# Side-chain changes at a nanobody interface with RimM

A loop proline, cupped by the nanobody's CDR2, is the landmark of this site on ribosome maturation factor RimM from Eubacteriales. All structures and binding effects here are computed, with no experimental measurements behind them.

Target sequence: MQKQFLEAGKIVNTHGVTGDIKVQSWCDSPEVLTDFDTLYLSPSEPVQVKKAYVHKGCVIMHLDGVDTCEAAEALRNRILYLNREDIDLPEDLVFIQDMIGLTVYDERTESVIGTLKEVLTTNPAHDMYVIRREGASDALIPACDPFLVSVDLEAGRLTVRTIEGLIE

Starting nanobody: QVQLQESGGGLVQAGGSLRLSCAASGRISWINAVAWFRQTPGKEREFVAAIIWSDGSTLYADSVKGRLTISRGNAKNTVSLQMNVLKPDDTAVYYCAARLREYVGGFGYWGQGTQVTVSS

Computed backbone of the complex, before any changes:
Amino acid sequence: MQKQFLEAGKIVNTHGVTGDIKVQSWCDSPEVLTDFDTLYLSPSEPVQVKKAYVHKGCVIMHLDGVDTCEAAEALRNRILYLNREDIDLPEDLVFIQDMIGLTVYDERTESVIGTLKEVLTTNPAHDMYVIRREGASDALIPACDPFLVSVDLEAGRLTVRTIEGLIE
Amino acid sequence: QVQLQESGGGLVQAGGSLRLSCAASGRISWINAVAWFRQTPGKEREFVAAIIWSDGSTLYADSVKGRLTISRGNAKNTVSLQMNVLKPDDTAVYYCAARLREYVGGFGYWGQGTQVTVSS
Repeated sequence: MQKQFLEAGKIVNTHGVTGDIKVQSWCDSPEVLTDFDTLYLSPSEPVQVKKAYVHKGCVIMHLDGVDTCEAAEALRNRILYLNREDIDLPEDLVFIQDMIGLTVYDERTESVIGTLKEVLTTNPAHDMYVIRREGASDALIPACDPFLVSVDLEAGRLTVRTIEGLIE
Repeated sequence: QVQLQESGGGLVQAGGSLRLSCAASGRISWINAVAWFRQTPGKEREFVAAIIWSDGSTLYADSVKGRLTISRGNAKNTVSLQMNVLKPDDTAVYYCAARLREYVGGFGYWGQGTQVTVSS
């Protein structure tokens, strides 16, 4: 079962004197955090985001009700979460955070080859999967046809189809 | 949550030029890459070119061999495909597509397409 709440960032400092906070983003792009009106300090603790913007690689936020430097300081080291219900994904898209740690099964060898360690997103045409293998170096597999077969989050499995030499 | 609209298609004679535009709206801060694909009836959709939103890195299909250029457009949140020395084989519906940050699954958001017809 997927976690209902995703870790989105950590409050690392105060900013200014009116209660703004500095958030170190867990997302690849801190701009993603600026798109939400509501974030969470815990599953039962929603907070409204009055403003958010990127500054020097971090997100500066003003949370409703956090109007003094003292109130902001009390939040230091707290984790901010995203609620999955606030995210509307197309059918074919899966969060990278949900992909990390999936068991990787290779159709060609009919075996589990490892676990997904990282997704590299720097190639313009397709992503790259980095697979941690026991007793061997990491494998790199393009996240596109014909190498990507399926993602099954319920089963915790990423299915790929390698060719000889791709991961040897 | 990302919407894409293509424009600039039309009829052009062989050897001519055409500039396609793709306007993005919605959660544009989530865009990692924008690409152009094309499709003729009865064939699979073909990758043409892609650009990384943040740093402008590009990649082109071999079939377009320096005749097509993808770039960030002049208007805010747009991507352009400059098409030069057009051939009848370039006739297709051209689609703009976006790949988002934080997600895997390839290009998940698509425009409606714009027809390019190259006459001899």

Numbering is sequential along each chain, not an antibody scheme. The proline is target P124, and the site also includes acidic residues (D28, D35, D127) and a hydrophobic stretch (L93 to I96). Each design changes the binder's best sequence so far, called the parent sequence.

## V104->Y and F107->K

With V104->Y and F107->K in CDR3, the design ranks far lower. Binder V104 sits among target V94, I96, M99, V119 and Y129, while F107 only grazes target P124 and A125. The variant cannot be placed reliably. Tyrosine may be too bulky here, but the lysine could also contribute.

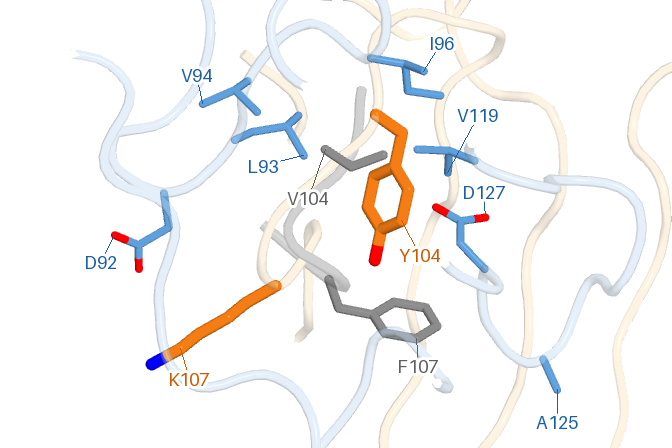
V104->Y and F107->K near target V94, I96, V119 and A125, with old side chains gray, new ones orange and target residues blue. In every panel, a dashed line is a polar contact in that particular model; the text follows the consensus of the predictions, so the two can differ.

## S29->T and Y103->D

Predicted binding is much weaker with S29->T in CDR1 and Y103->D in CDR3. In the parent sequence, S29 hydrogen-bonds to target D35, and Y103 lies against target L89, L93, V94 and F95. No dependable binding geometry emerges, plausibly because a small, charged aspartate suits that greasy patch poorly.

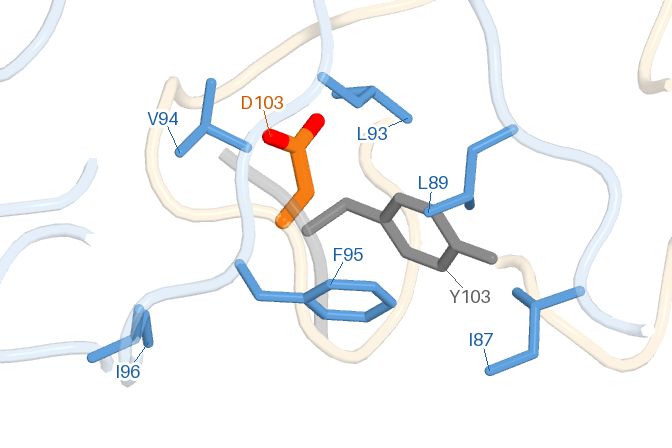
Y103->D beside target L89, L93, V94 and F95.

## E102->G and F107->I

The CDR3 pair E102->G and F107->I is computed to be strongly unfavorable. Binder E102 contacts target C27 and D28 and shares a backbone hydrogen bond with I96, whereas binder F107 is peripheral. Glycine may loosen the loop, although the model is too uncertain to show new contacts.

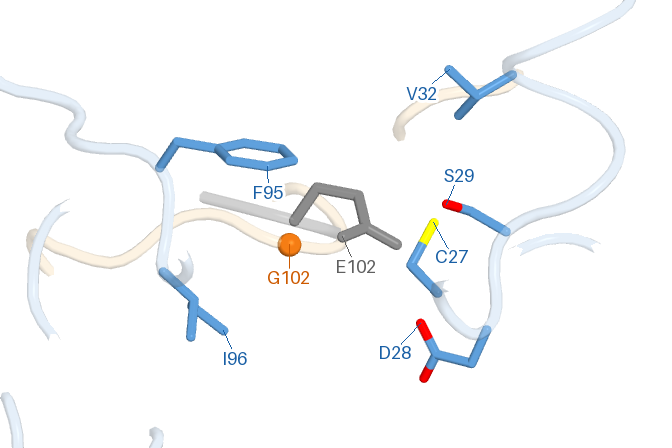
E102->G with target C27, D28, S29 and I96.

## S57->L and L59->Y

Combining S57->L and L59->Y in CDR2 comes out far behind in the prediction. Binder L59 rests against target P124, which S57 only brushes. Larger side chains might crowd the proline, but there is no trustworthy arrangement in which to check.

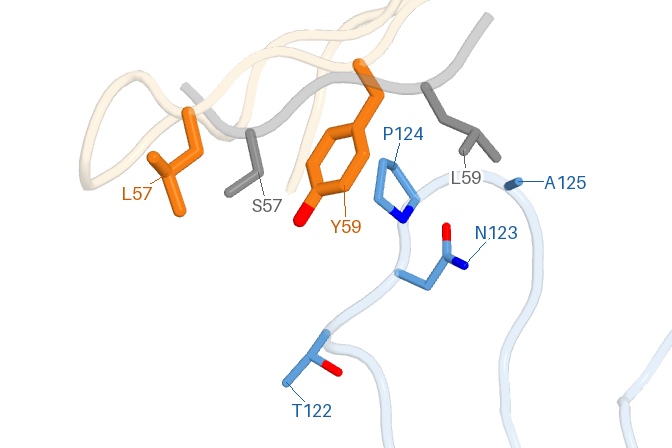
S57->L and L59->Y around target N123, P124 and A125.

## Y103->F

On its own, Y103->F ranks higher and is carried forward. The CDR3 ring keeps its contacts with target L89, L93, V94 and F95, suggesting that this nonpolar patch prefers a ring without a hydroxyl. Elsewhere, binder R27 gains a hydrogen bond to the target D86 backbone, and binder E102 no longer lies close to the like charge of target D28.

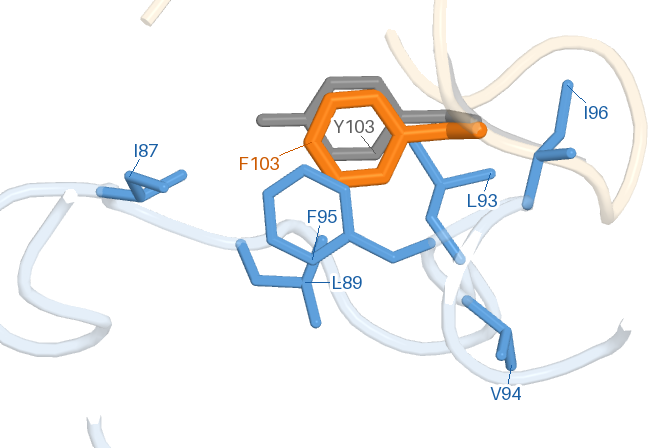
Y103->F among target L89, L93, V94 and F95.

## R101->H and E102->I

Together, R101->H and E102->I in CDR3 are predicted to stabilize the complex, and both join the parent sequence. Where R101 hydrogen-bonds to target S29, H101 bonds to D28 and also touches V32. Binder I102 keeps the backbone bond to target I96 and contact with C27 and F95, adding V32, I87 and a backbone hydrogen bond to D28.

Isoleucine plausibly suits these hydrophobic neighbors better than glutamate, though neither change is tested alone. Binder R27 also switches from target D86 to a salt bridge with D35.

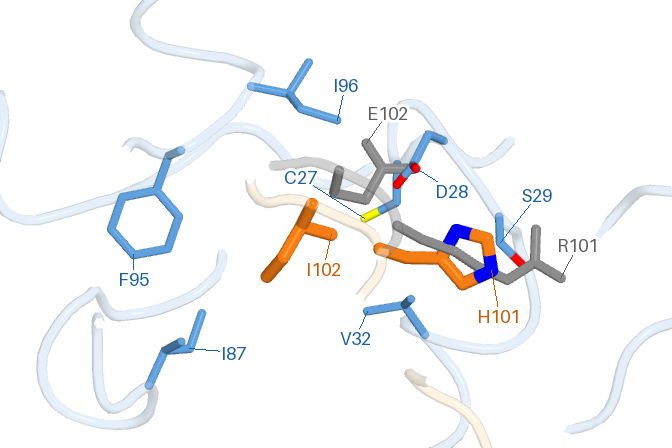
R101->H and E102->I with target C27, D28, V32, I87 and F95.

## V104->L and Y109->V

The design carrying V104->L and Y109->V in CDR3 ranks far lower. L104 retains the backbone bond to target V94 and similar hydrophobic neighbors, but V109 loses the tyrosine's contact with target P90. That loss, a poorer fit of the longer leucine, or both could be responsible.

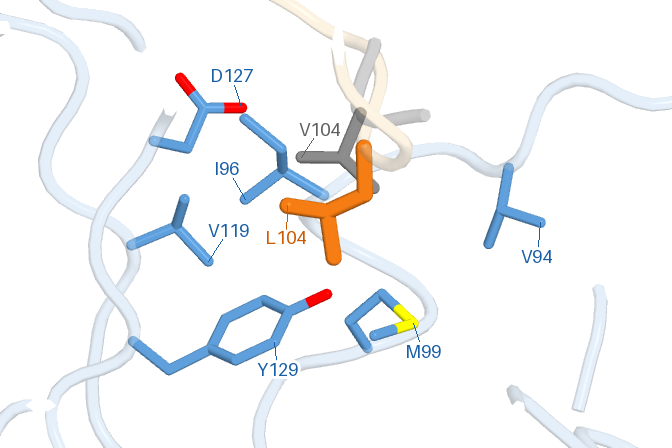
V104->L among target V94, I96, M99, V119 and Y129.

## R27->G and G106->L

R27->G in CDR1 with G106->L in CDR3 is predicted to destabilize the complex greatly. Glycine cannot keep R27's salt bridge to target D35, and leucine adds bulk where G106 skims target L93. Either could matter, as the nanobody's position becomes uncertain.

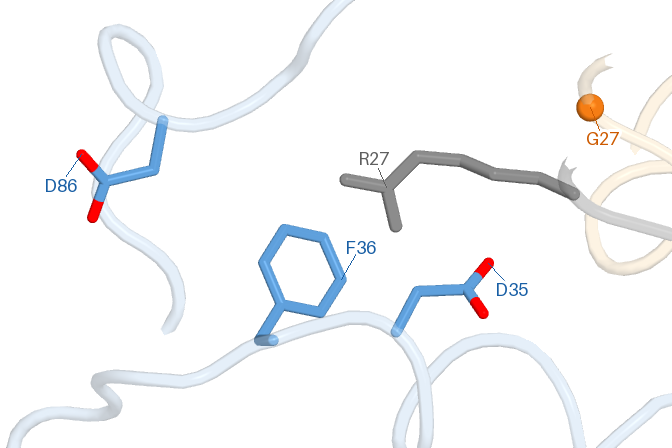
R27->G near target D35, F36 and D86.

## I51->V and L59->F

Predicted binding is weaker after I51->V and L59->F in CDR2. Position 51 has little target contact either way. F59 reaches target N123 as well as P124, but binder F47 loses target A125 and binder I52 loses target T122. The ring may gain its contact at its neighbors' expense.

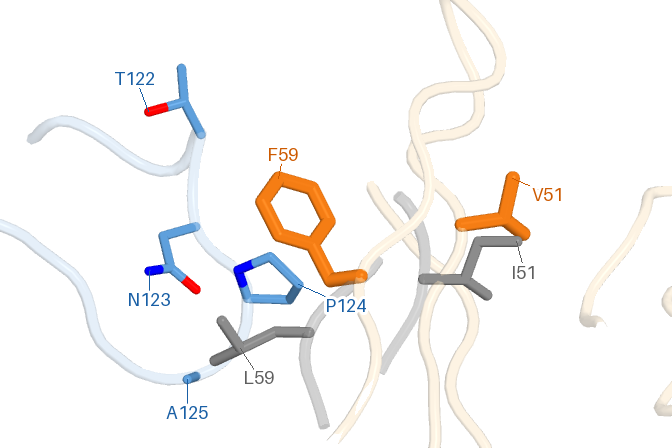
I51->V and L59->F beside target T122, N123, P124 and A125.

## S29->F and G108->P

S29->F in CDR1 plus G108->P in CDR3 leaves the ranking essentially unchanged, so neither is kept. F29 meets target E31 just as serine does, and P108 settles against target L93. Losses elsewhere, including binder I102's contact with target I87, may offset any gain.

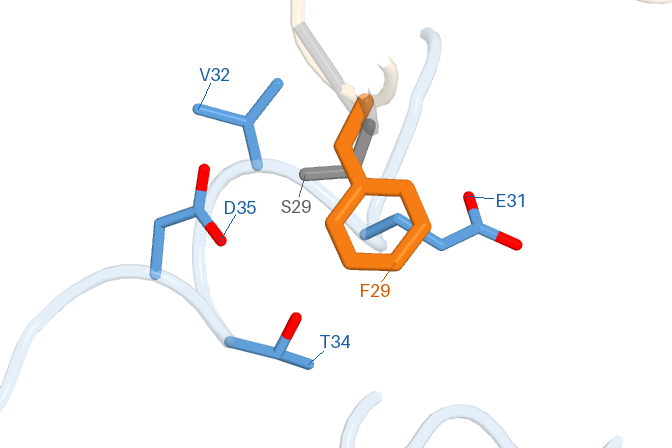
S29->F with target E31, V32 and D35.

## S57->Y and R99->I

With S57->Y in CDR2 and R99->I in CDR3, the design falls far behind in the prediction. Binder R99 hydrogen-bonds to the backbone of target T121, N123 and P124 and forms a salt bridge with D127. An isoleucine side chain can do neither. This probably explains why no convincing complex emerges, although tyrosine at the peripheral position 57 may add to it.

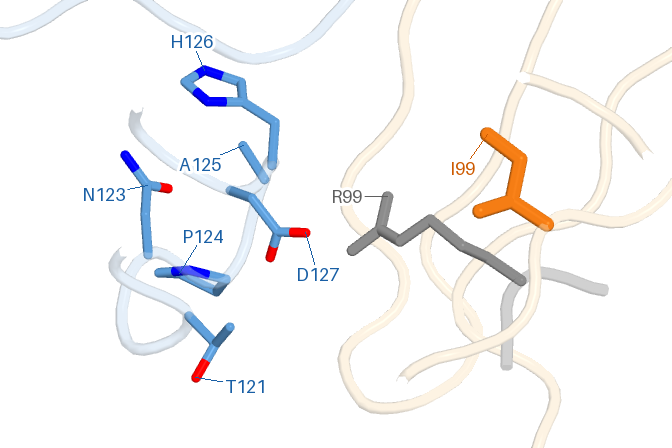
R99->I near target T121, N123, P124 and D127.

## W30->I

The single CDR1 change W30->I is computed to be highly unfavorable. Tryptophan covers target V32, D35, F36 and I87 and hydrogen-bonds to D35, while isoleucine scarcely reaches V32. Binder N32 and R99 also lose their bonds to the target T121 backbone. Hydrophobicity alone apparently cannot replace the indole's breadth and NH donor.

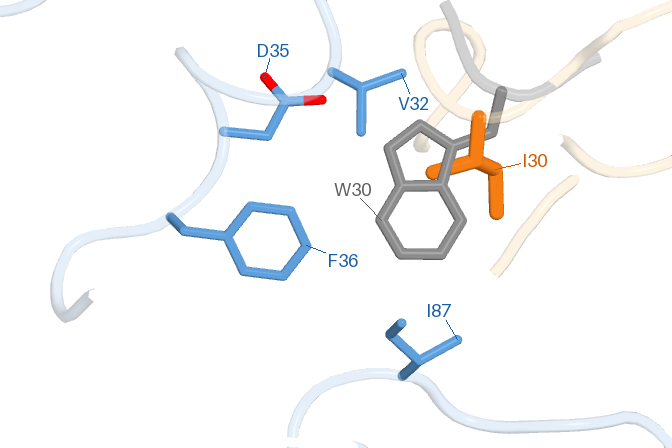
W30->I beside target V32, D35, F36 and I87.

## L59->N and V104->T

Predicted binding is much stronger with L59->N in CDR2 and V104->T in CDR3, and both are kept. N59 holds on to target P124 and adds A125. T104 preserves the backbone bond to target V94 and contact with I96 and M99, giving up V119 but gaining hydrogen bonds to D127 and Y129.

Threonine is about valine's size, so it likely fits the same space while offering a hydroxyl to these polar neighbors. Its contribution cannot be separated from that of N59.

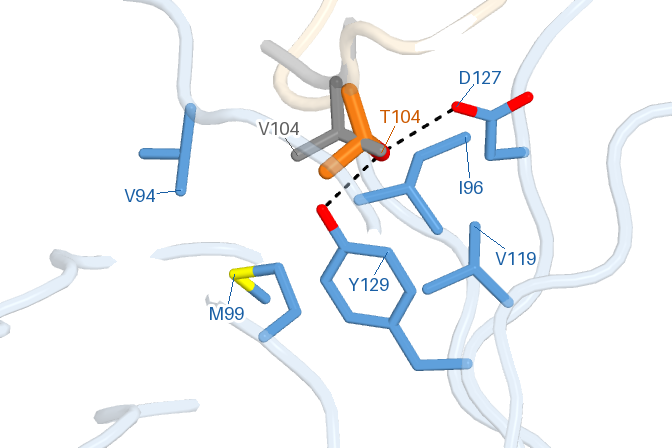
V104->T among target I96, M99, D127 and Y129.

## S29->T

Alone, S29->T ranks about level with the parent sequence and is not adopted. Contact between this CDR1 position and target E31 becomes faint, apparently at little cost. This points to Y103->D as the problem in the earlier pairing, though the parent sequence differs.

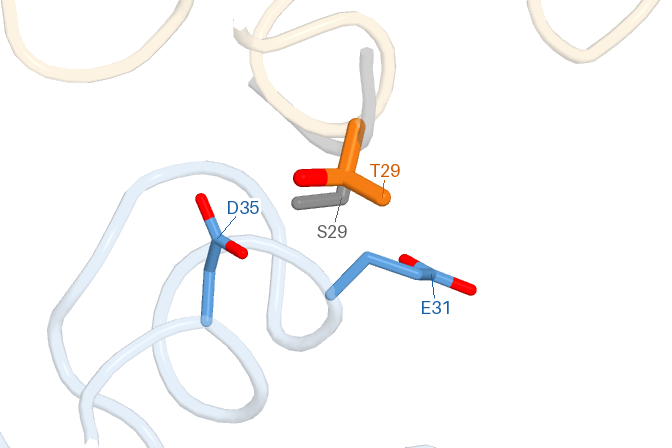
S29->T near target E31 and D35.

## F107->M

F107->M in CDR3 is roughly neutral in the prediction, and the parent sequence stays. Phenylalanine leans on target A125, whereas methionine only brushes L93 and A125, so this contact seems to matter little.

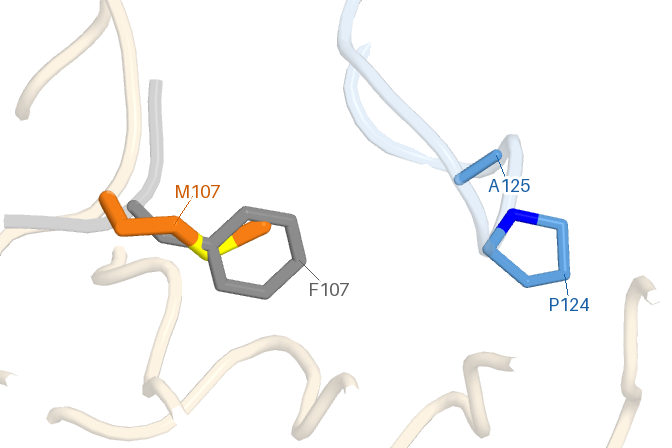
F107->M beside target P124 and A125.

## What RimM wants from a binder

The best design overall carries L59->N, R101->H, E102->I, Y103->F and V104->T. It ranks far higher than the start, with a confidently modelled interface.

Final nanobody: QVQLQESGGGLVQAGGSLRLSCAASGRISWINAVAWFRQTPGKEREFVAAIIWSDGSTNYADSVKGRLTISRGNAKNTVSLQMNVLKPDDTAVYYCAARLHIFTGGFGYWGQGTQVTVSS

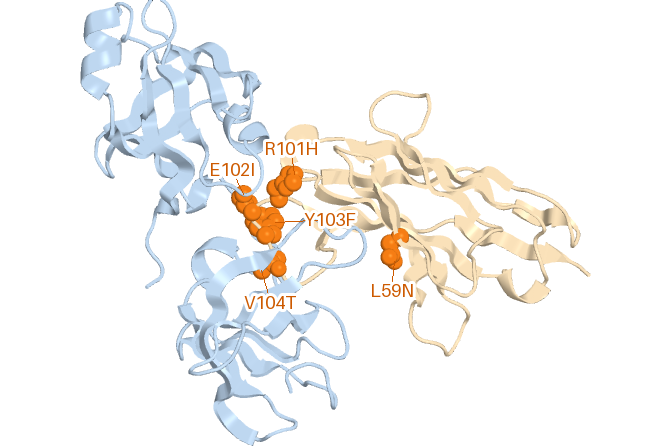
The final complex, with RimM pale blue, the nanobody pale orange and side chains that differ from the start as orange spheres.

The predictions favor tryptophan at binder position 30, against target V32, D35 and F36, and phenylalanine at 103, on the patch around target L89, L93 and F95. Single changes support both.

Paired changes, which are less conclusive, favor arginines at 27 and 99 facing target D35 and D127, histidine at 101 beside target D28, and hydrophobic isoleucine at 102. They also favor compact, polar side chains at 59 and 104, with threonine at 104 bonding to target D127 and Y129.

Binder positions 29 and 107 tolerate some variation. The predictions disfavor designs that shrink W30, remove either arginine, or put glycine at 102, aspartate at 103, aromatic rings at 59 or larger side chains at 104.